# A minibinder against a Streptomyces DUF4232 protein

The binder covers a surface of loops and neighbouring strands on a DUF4232 domain-containing protein from an unclassified Streptomyces. This surface mixes exposed backbone with aromatic, aliphatic and charged side chains.

Target sequence: MRTAPRSVSRAAASSMVVAAALGLVGVQAAAQTATAATKEASSIVTCTTANTRLTVTEAARPINHLLLKATNTGTKSCYAYSAPYLRAGADAQAVMAWADETTPQSVVTLKPGQSAYAGILTYSPDGEGGSTVKTLGVFLADRKGDATDQEKTLNLPNSGVFFNSAATVTYWQDNAADALAW

Starting binder, 73 residues: QEVYINLNDDDIFSLRKRRKPFRFLVPDPNDPNKIKIVEIDPKEILKNIGGSFELEHGGEPYRIIVRPIKFSR

Here is the predicted structure of the unmutated complex.
Amino acid sequence: MRTAPRSVSRAAASSMVVAAALGLVGVQAAAQTATAATKEASSIVTCTTANTRLTVTEAARPINHLLLKATNTGTKSCYAYSAPYLRAGADAQAVMAWADETTPQSVVTLKPGQSAYAGILTYSPDGEGGSTVKTLGVFLADRKGDATDQEKTLNLPNSGVFFNSAATVTYWQDNAADALAW
Amino acid sequence: QEVYINLNDDDIFSLRKRRKPFRFLVPDPNDPNKIKIVEIDPKEILKNIGGSFELEHGGEPYRIIVRPIKFSR
Repeated sequence: MRTAPRSVSRAAASSMVVAAALGLVGVQAAAQTATAATKEASSIVTCTTANTRLTVTEAARPINHLLLKATNTGTKSCYAYSAPYLRAGADAQAVMAWADETTPQSVVTLKPGQSAYAGILTYSPDGEGGSTVKTLGVFLADRKGDATDQEKTLNLPNSGVFFNSAATVTYWQDNAADALAW
Repeated sequence: QEVYINLNDDDIFSLRKRRKPFRFLVPDPNDPNKIKIVEIDPKEILKNIGGSFELEHGGEPYRIIVRPIKFSR
């Protein structure tokens, strides 16, 4: 009489029911450890307008630049993917060009309370047209490059800022100096 | 899905100088709380002022309607 190999297995992993199968105890413990580690890694969320505080300020240097700051106000770390989608003024139908040369070496990750920065060139003499607008509309990008949620509208300084066709925004940087040094 | 582009004369002038694609925010047809980004070549916009053209972006078909206007947007 075998008391069973219980193998048991118990791995319950399972459910698989197919149930099938089932795993064994030490494996189960390792799986649980791996699952916890995976769950911890998957608990990093996307930075959105709901879990960040966005501010825009005029840069003292260089001229014709604004600095956009996104601060993680949530309780989990978040990824600041790519660059922000920006509308200069409430009537803009297209978003500002991204300065692709500013792509960071890895996705900027914000722990709670940490900030990411994007530099904004508002115009240059080589640009064309333009208008003074009072607001900056902001969407954050997800991993796929889609906008993550609702637009956040920020008031621009000086009762408005002039933008022309040369307007460009950097990818997110982990410090303000890099956002303004492009 | 239909996307409207309203262009005054300054917009048309700026489009003639632009080399990079325009990116437009449009509603996601599959999720009303989500926005999709559609990239459009400025030359296609300029060729179709007063008309429309179709493009596919991200597996979704779009009809782009280009309207000249005399007032700011």

Initially, the binder's first two strands meet the target loop from Gln93 to Val95, its third strand reaches target Tyr85, and its first helix touches target Glu128. Each mutant is compared with the baseline, the best binder up to that point. All structures and outcomes here are computed, and none comes from an experiment.

## 1. Positions 13 and 17

Consider phenylalanine 13 to aspartate with lysine 17 to glutamate, which together tend to leave predicted binding alone. Both helix positions now put negative charge near target Glu128. Binder Glu17 also hydrogen-bonds to that residue's backbone and to target Ser165, which may offset the repulsion. Neither change is kept.

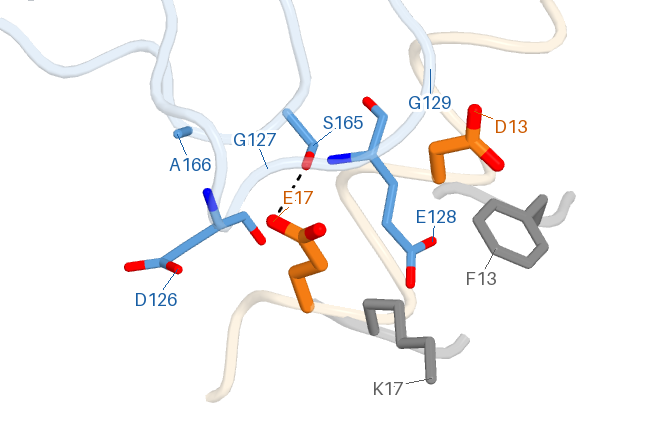
Phenylalanine 13 to aspartate and lysine 17 to glutamate, with old side chains gray, new ones orange, and target residues including Glu128 and Ser165 blue. The close-ups each come from a single predicted structure, whose polar contacts are dashed; the text goes by what most predictions agree on, which may be fewer bonds.

## 2. Position 18

If the binder is given arginine 18 to methionine, it is expected to bind about as well. This loop arginine only grazes target Ala97 and Ser165, so there may be little to lose. Methionine finds no lasting partner, and the binder shifts, with its Lys17 gaining a salt bridge to target Glu128. The baseline stands.

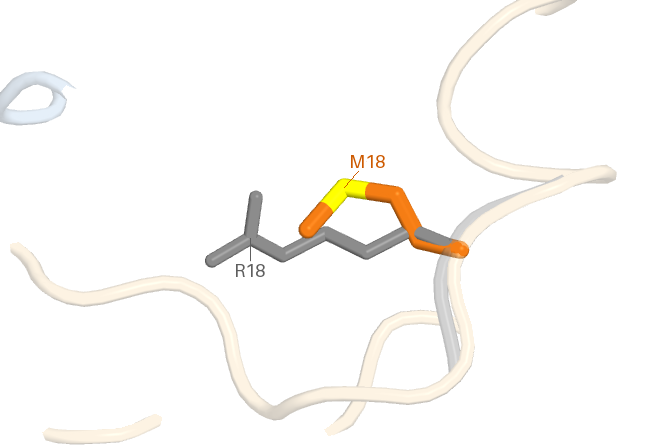
Arginine 18 to methionine, with the old binder superimposed on the new pose.

## 3. Positions 13 and 18

When phenylalanine 13 to aspartate and arginine 18 to lysine are applied, predicted binding strengthens greatly. Lys18 hydrogen-bonds to the backbone of target Ser165. Asp13 rests against target Glu128 despite their like charges, and binder Asp10 and Ser14 join it there. A better-seated helix may explain the gain, although neither change is tested alone. Both enter the baseline.

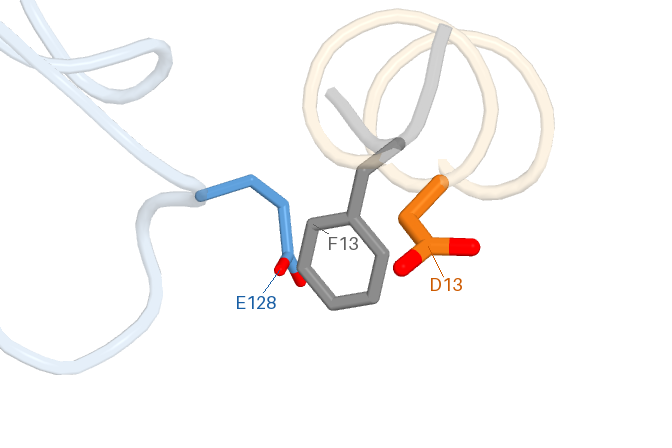
Phenylalanine 13 to aspartate beside target Glu128.

## 4. Position 23

Changing arginine 23 to tryptophan leaves a weaker predicted binder. Both residues lie against target Tyr85 and Trp98 and pair with the backbone of Val95. Tryptophan adds packing on Val95 but lacks arginine's hydrogen bond to the target's Met96 backbone, and binder Lys18 releases target Ser165. The added packing apparently cannot repay these polar losses, and arginine stays.

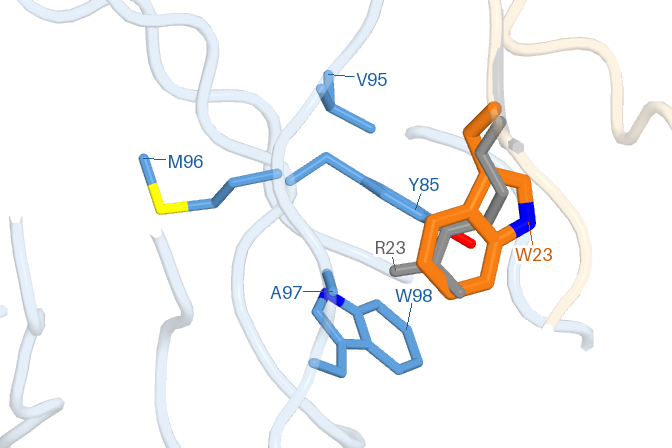
Arginine 23 to tryptophan among target Tyr85, Val95, Met96 and Trp98.

## 5. Position 14

With serine 14 to glycine in place, the binder is predicted to bind far worse. Serine's contact with target Glu128 disappears, as do the contacts of binder Asn6 with target Gln93 and binder Asp10 with target Gly129. Glycine both removes a side chain and tends to loosen helices, and either effect could contribute. Serine is retained.

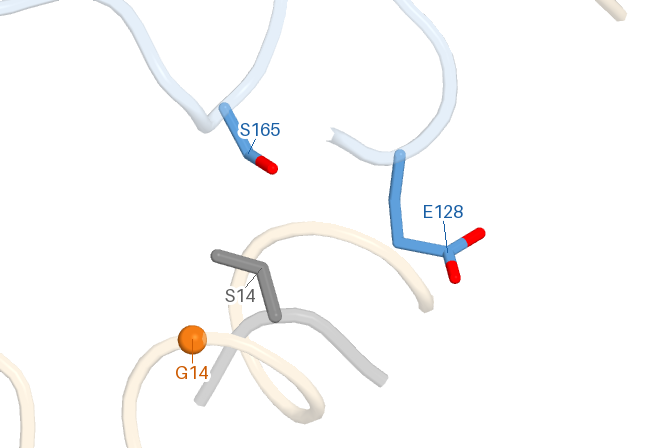
Serine 14 to glycine near target Glu128 and Ser165.

## 6. Positions 24 and 58

The mutant combining phenylalanine 24 to tyrosine with glycine 58 to lysine seems, as modelled, to bind more strongly than the baseline. Tyrosine preserves the ring's packing against target Gln93 and Ala94. Lysine extends from a binder loop to form a salt bridge with target Asp146 and a hydrogen bond to the Lys144 backbone. These new contacts offer a plausible explanation, but tyrosine may also contribute. Both changes are carried forward.

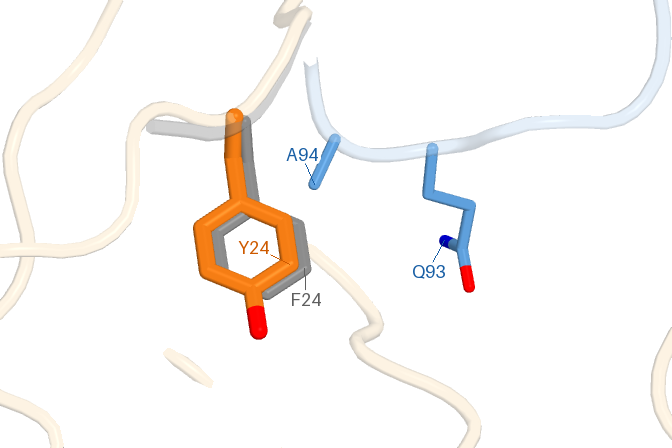
Phenylalanine 24 to tyrosine beside target Gln93 and Ala94.

## 7. Positions 6 and 23

Consider asparagine 6 to valine with arginine 23 to lysine, a pair that tends to worsen computed binding. Both positions keep their contacts, including backbone hydrogen bonds to target Gln93 and Val95, so local interactions do not explain the decline. Farther away, binder Lys17 loses its bond to the backbone of target Asp126. The pair is set aside.

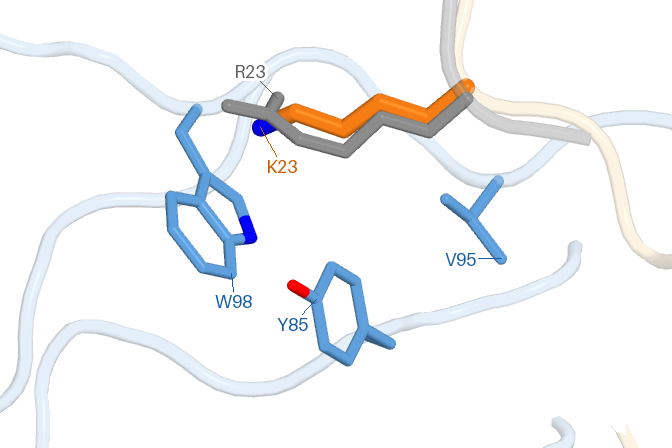
Arginine 23 to lysine among target Tyr85, Val95 and Trp98.

## 8. Position 22

If the binder is given phenylalanine 22 to isoleucine, it is expected to bind better. The ring on the second strand rests against target Ala94, whereas isoleucine scarcely reaches it. Contacts alone do not explain the gain, though a beta-branched residue may favor the strand conformation. Ile22 joins the baseline.

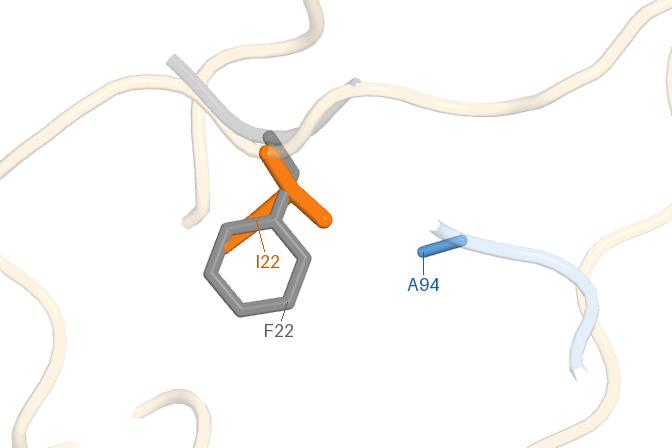
Phenylalanine 22 to isoleucine near target Ala94.

## 9. Positions 24 and 58

When tyrosine 24 to asparagine and lysine 58 to tryptophan are applied, predicted binding weakens sharply. The smaller asparagine touches target Ala94 but no longer covers Gln93, while tryptophan forfeits the bonds to target Lys144 and Asp146. The binder shifts, and its first strand loses its hydrogen bonds to Gln93. Either change could be responsible, and neither is kept.

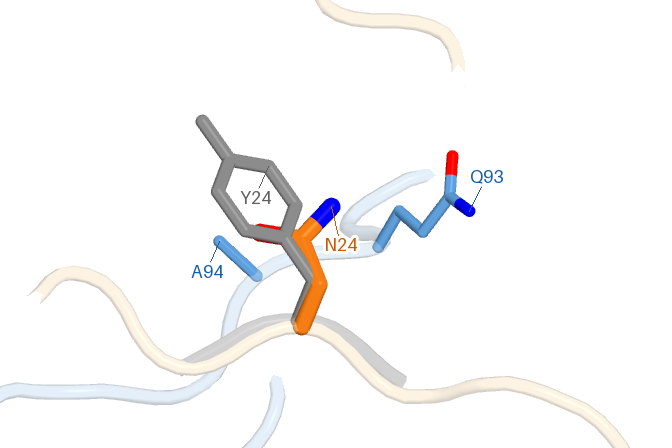
Tyrosine 24 to asparagine beside target Gln93 and Ala94.

## 10. Positions 2 and 58

Changing glutamate 2 to arginine and lysine 58 to asparagine leaves a weaker binder in the prediction. Position 2 has no stable target contact in either form. The short, neutral Asn58 only brushes target Asp146, losing both the salt bridge and the bond to target Lys144. That loss is the likelier cause, although it is not isolated. The baseline is unchanged.

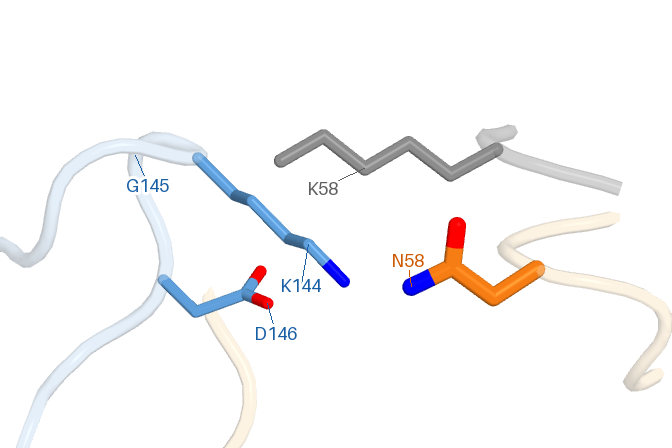
Lysine 58 to asparagine near target Lys144, Gly145 and Asp146.

## 11. Position 25

With leucine 25 to methionine in place, modelled binding is about the same. Methionine keeps the packing against target Arg87, Val95 and Phe139 and the backbone pairing with Gln93, while also lying against Gln93 and Ala94. The site appears to accept either hydrophobic side chain without rewarding the wider contact. Leucine stays.

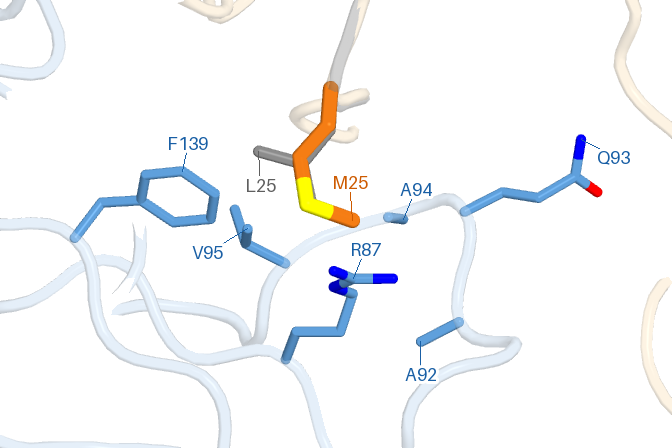
Leucine 25 to methionine among target Arg87, Gln93, Val95 and Phe139.

## 12. Position 6

The asparagine 6 to leucine mutant seems, by prediction, to bind about as strongly as the baseline. This position hydrogen-bonds to target Gln93 through its own backbone, which probably explains why a nonpolar side chain can replace a polar one. The change is not adopted.

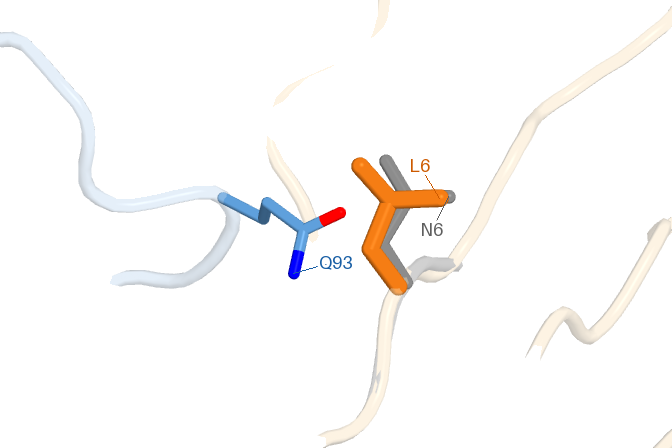
Asparagine 6 to leucine beside target Gln93.

## 13. Position 73

Consider arginine 73 to methionine, which tends to leave computed binding alone. The binder's terminal arginine only skims target Asp91, and methionine makes no persistent contact. Opposite charges that meet so loosely probably contribute little. Arginine remains.

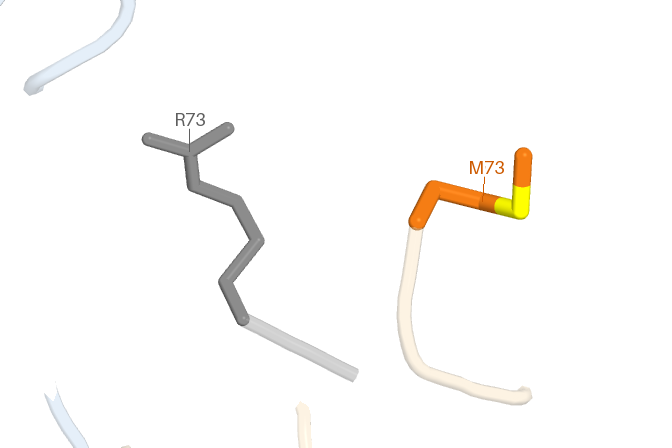
Arginine 73 to methionine, with the old binder overlaid on the new pose.

## 14. Positions 5 and 10

If the binder is given isoleucine 5 to asparagine and aspartate 10 to lysine, it is expected to bind far worse. Position 5 has only marginal contact with target Gln93 either way. Lys10 largely withdraws from target Gly129, and binder Asp13 and Lys17 lose contacts with target Glu128 and Asp126, respectively. Charge reversal may unsettle the helix, or the polar Asn5 may disturb the binder's fold. Both changes are dropped.

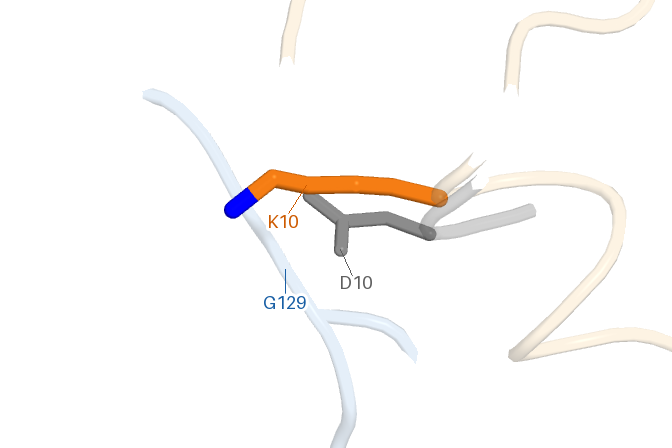
Aspartate 10 to lysine near target Gly129.

## 15. Positions 13 and 23

When aspartate 13 to asparagine and arginine 23 to glutamate are applied, modelled binding weakens greatly. Asn13 still touches target Glu128, now without charge repulsion. Glu23 keeps the backbone pairing but loses the packing against target Tyr85, Val95 and Trp98, and the binder moves. Aromatic faces generally favor cations over anions, which casts suspicion on Glu23 without proving it the cause. The baseline holds.

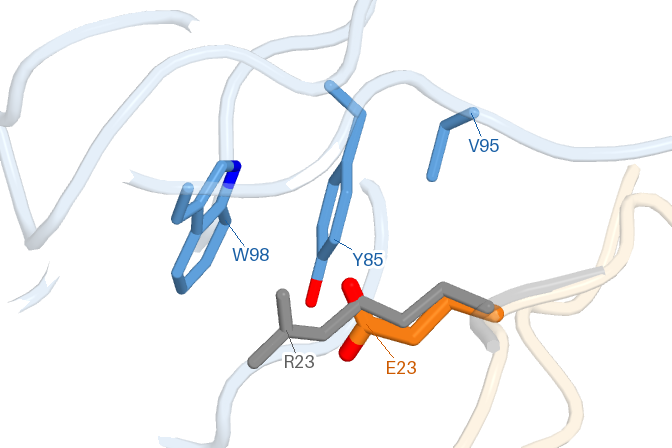
Arginine 23 to glutamate near target Tyr85, Val95 and Trp98.

## 16. Positions 37 and 73

Changing isoleucine 37 to asparagine and arginine 73 to lysine leaves a much weaker predicted binder. Asn37 still touches target Tyr85 and gains a backbone hydrogen bond to Asp146. However, the binder repositions, and its Leu25 loses packing with target Arg87 and pairing with Gln93. Lys73 has no lasting contact, and that position tolerates methionine, so losing the hydrophobic Ile37 is the likelier cause. Neither change is retained.

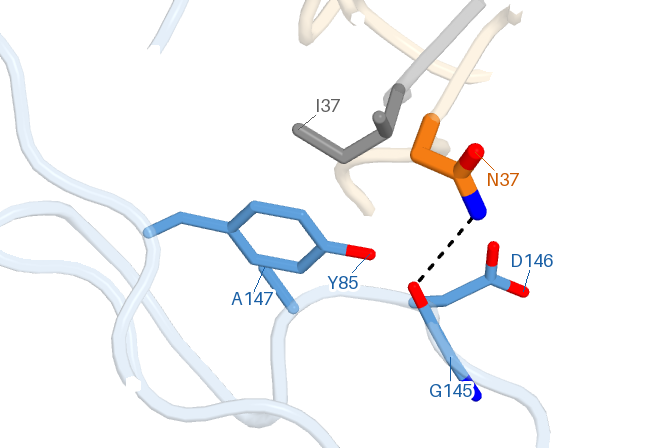
Isoleucine 37 to asparagine near target Tyr85, Asp146 and Ala147.

## 17. Positions 10 and 22

With aspartate 10 to arginine and isoleucine 22 to tryptophan in place, computed binding is far worse. Arg10 hydrogen-bonds to target Ser131 and the Ala88 backbone, while Trp22 rests on target Ala94 and bonds to the Val95 backbone. Yet the binder shifts, and its Asp13 and Ser14 leave target Glu128. The larger side chains may gain their contacts at the helix's expense. The pair is discarded.

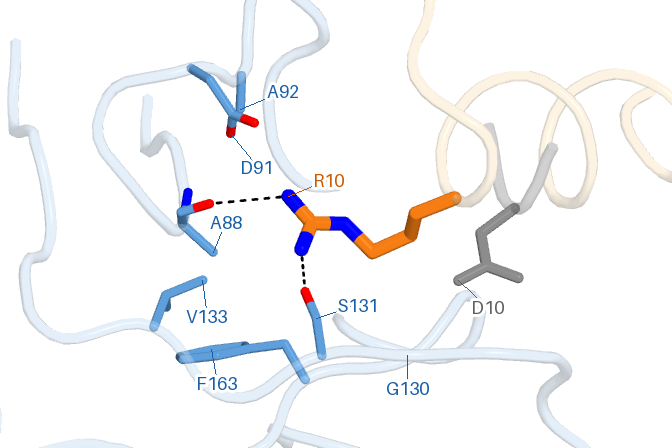
Aspartate 10 to arginine near target Ala88 and Ser131, with the old binder superimposed on the new pose.

## 18. Positions 18 and 58

The mutant with lysine 18 to glutamine and lysine 58 to isoleucine seems, as modelled, to bind less strongly than the baseline. Gln18 loses the bond to target Ser165, Ile58 loses those to target Lys144 and Asp146, and the binder settles differently. Either loop attachment could account for the decline. Both lysines stay.

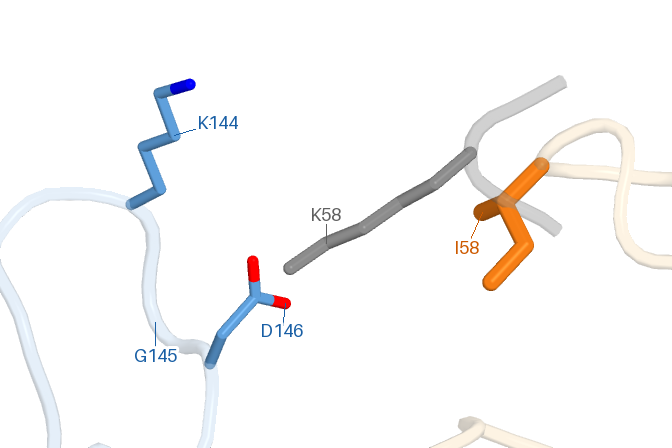
Lysine 58 to isoleucine near target Lys144, Gly145 and Asp146.

## What the target asks of a binder

The best design is mutant 8, predicted to bind far better than the start. It carries phenylalanine 13 to aspartate, arginine 18 to lysine, phenylalanine 22 to isoleucine, phenylalanine 24 to tyrosine and glycine 58 to lysine.

Final binder: QEVYINLNDDDIDSLRKKRKPIRYLVPDPNDPNKIKIVEIDPKEILKNIGGSFELEHKGEPYRIIVRPIKFSR

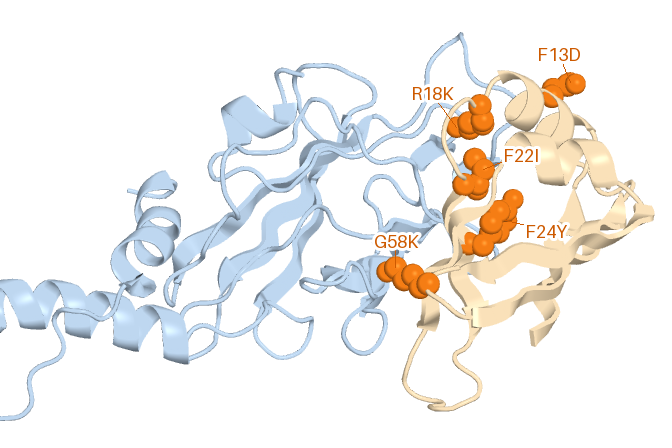
The final complex, with the target pale blue, the binder pale orange, and side chains that differ from the start as orange spheres.

The predictions favor a binder strand that pairs with the backbone of target Gln93 and Val95. Along it, they prefer isoleucine at 22, arginine at 23 against target Tyr85 and Trp98, an aromatic ring at 24, and leucine or methionine at 25. A hydrophobic residue at binder position 37 also appears to suit Tyr85.

Around this core, they favor a helix seated against target Glu128 and Gly129, with serine at 14 and, less certainly, aspartates at 10 and 13. Lysines at binder positions 18 and 58 appear useful for reaching target Ser165 and Asp146, respectively. Binder positions 6 and 73 allow some variation.

The predictions argue most directly against glycine at 14 and tryptophan at 23. Paired changes also caution against an acid at 23, long cations at 10, asparagine at 5, 24 or 37, and removal of the charge at 58. Added contacts offer no assurance of better predicted binding when existing ones are displaced.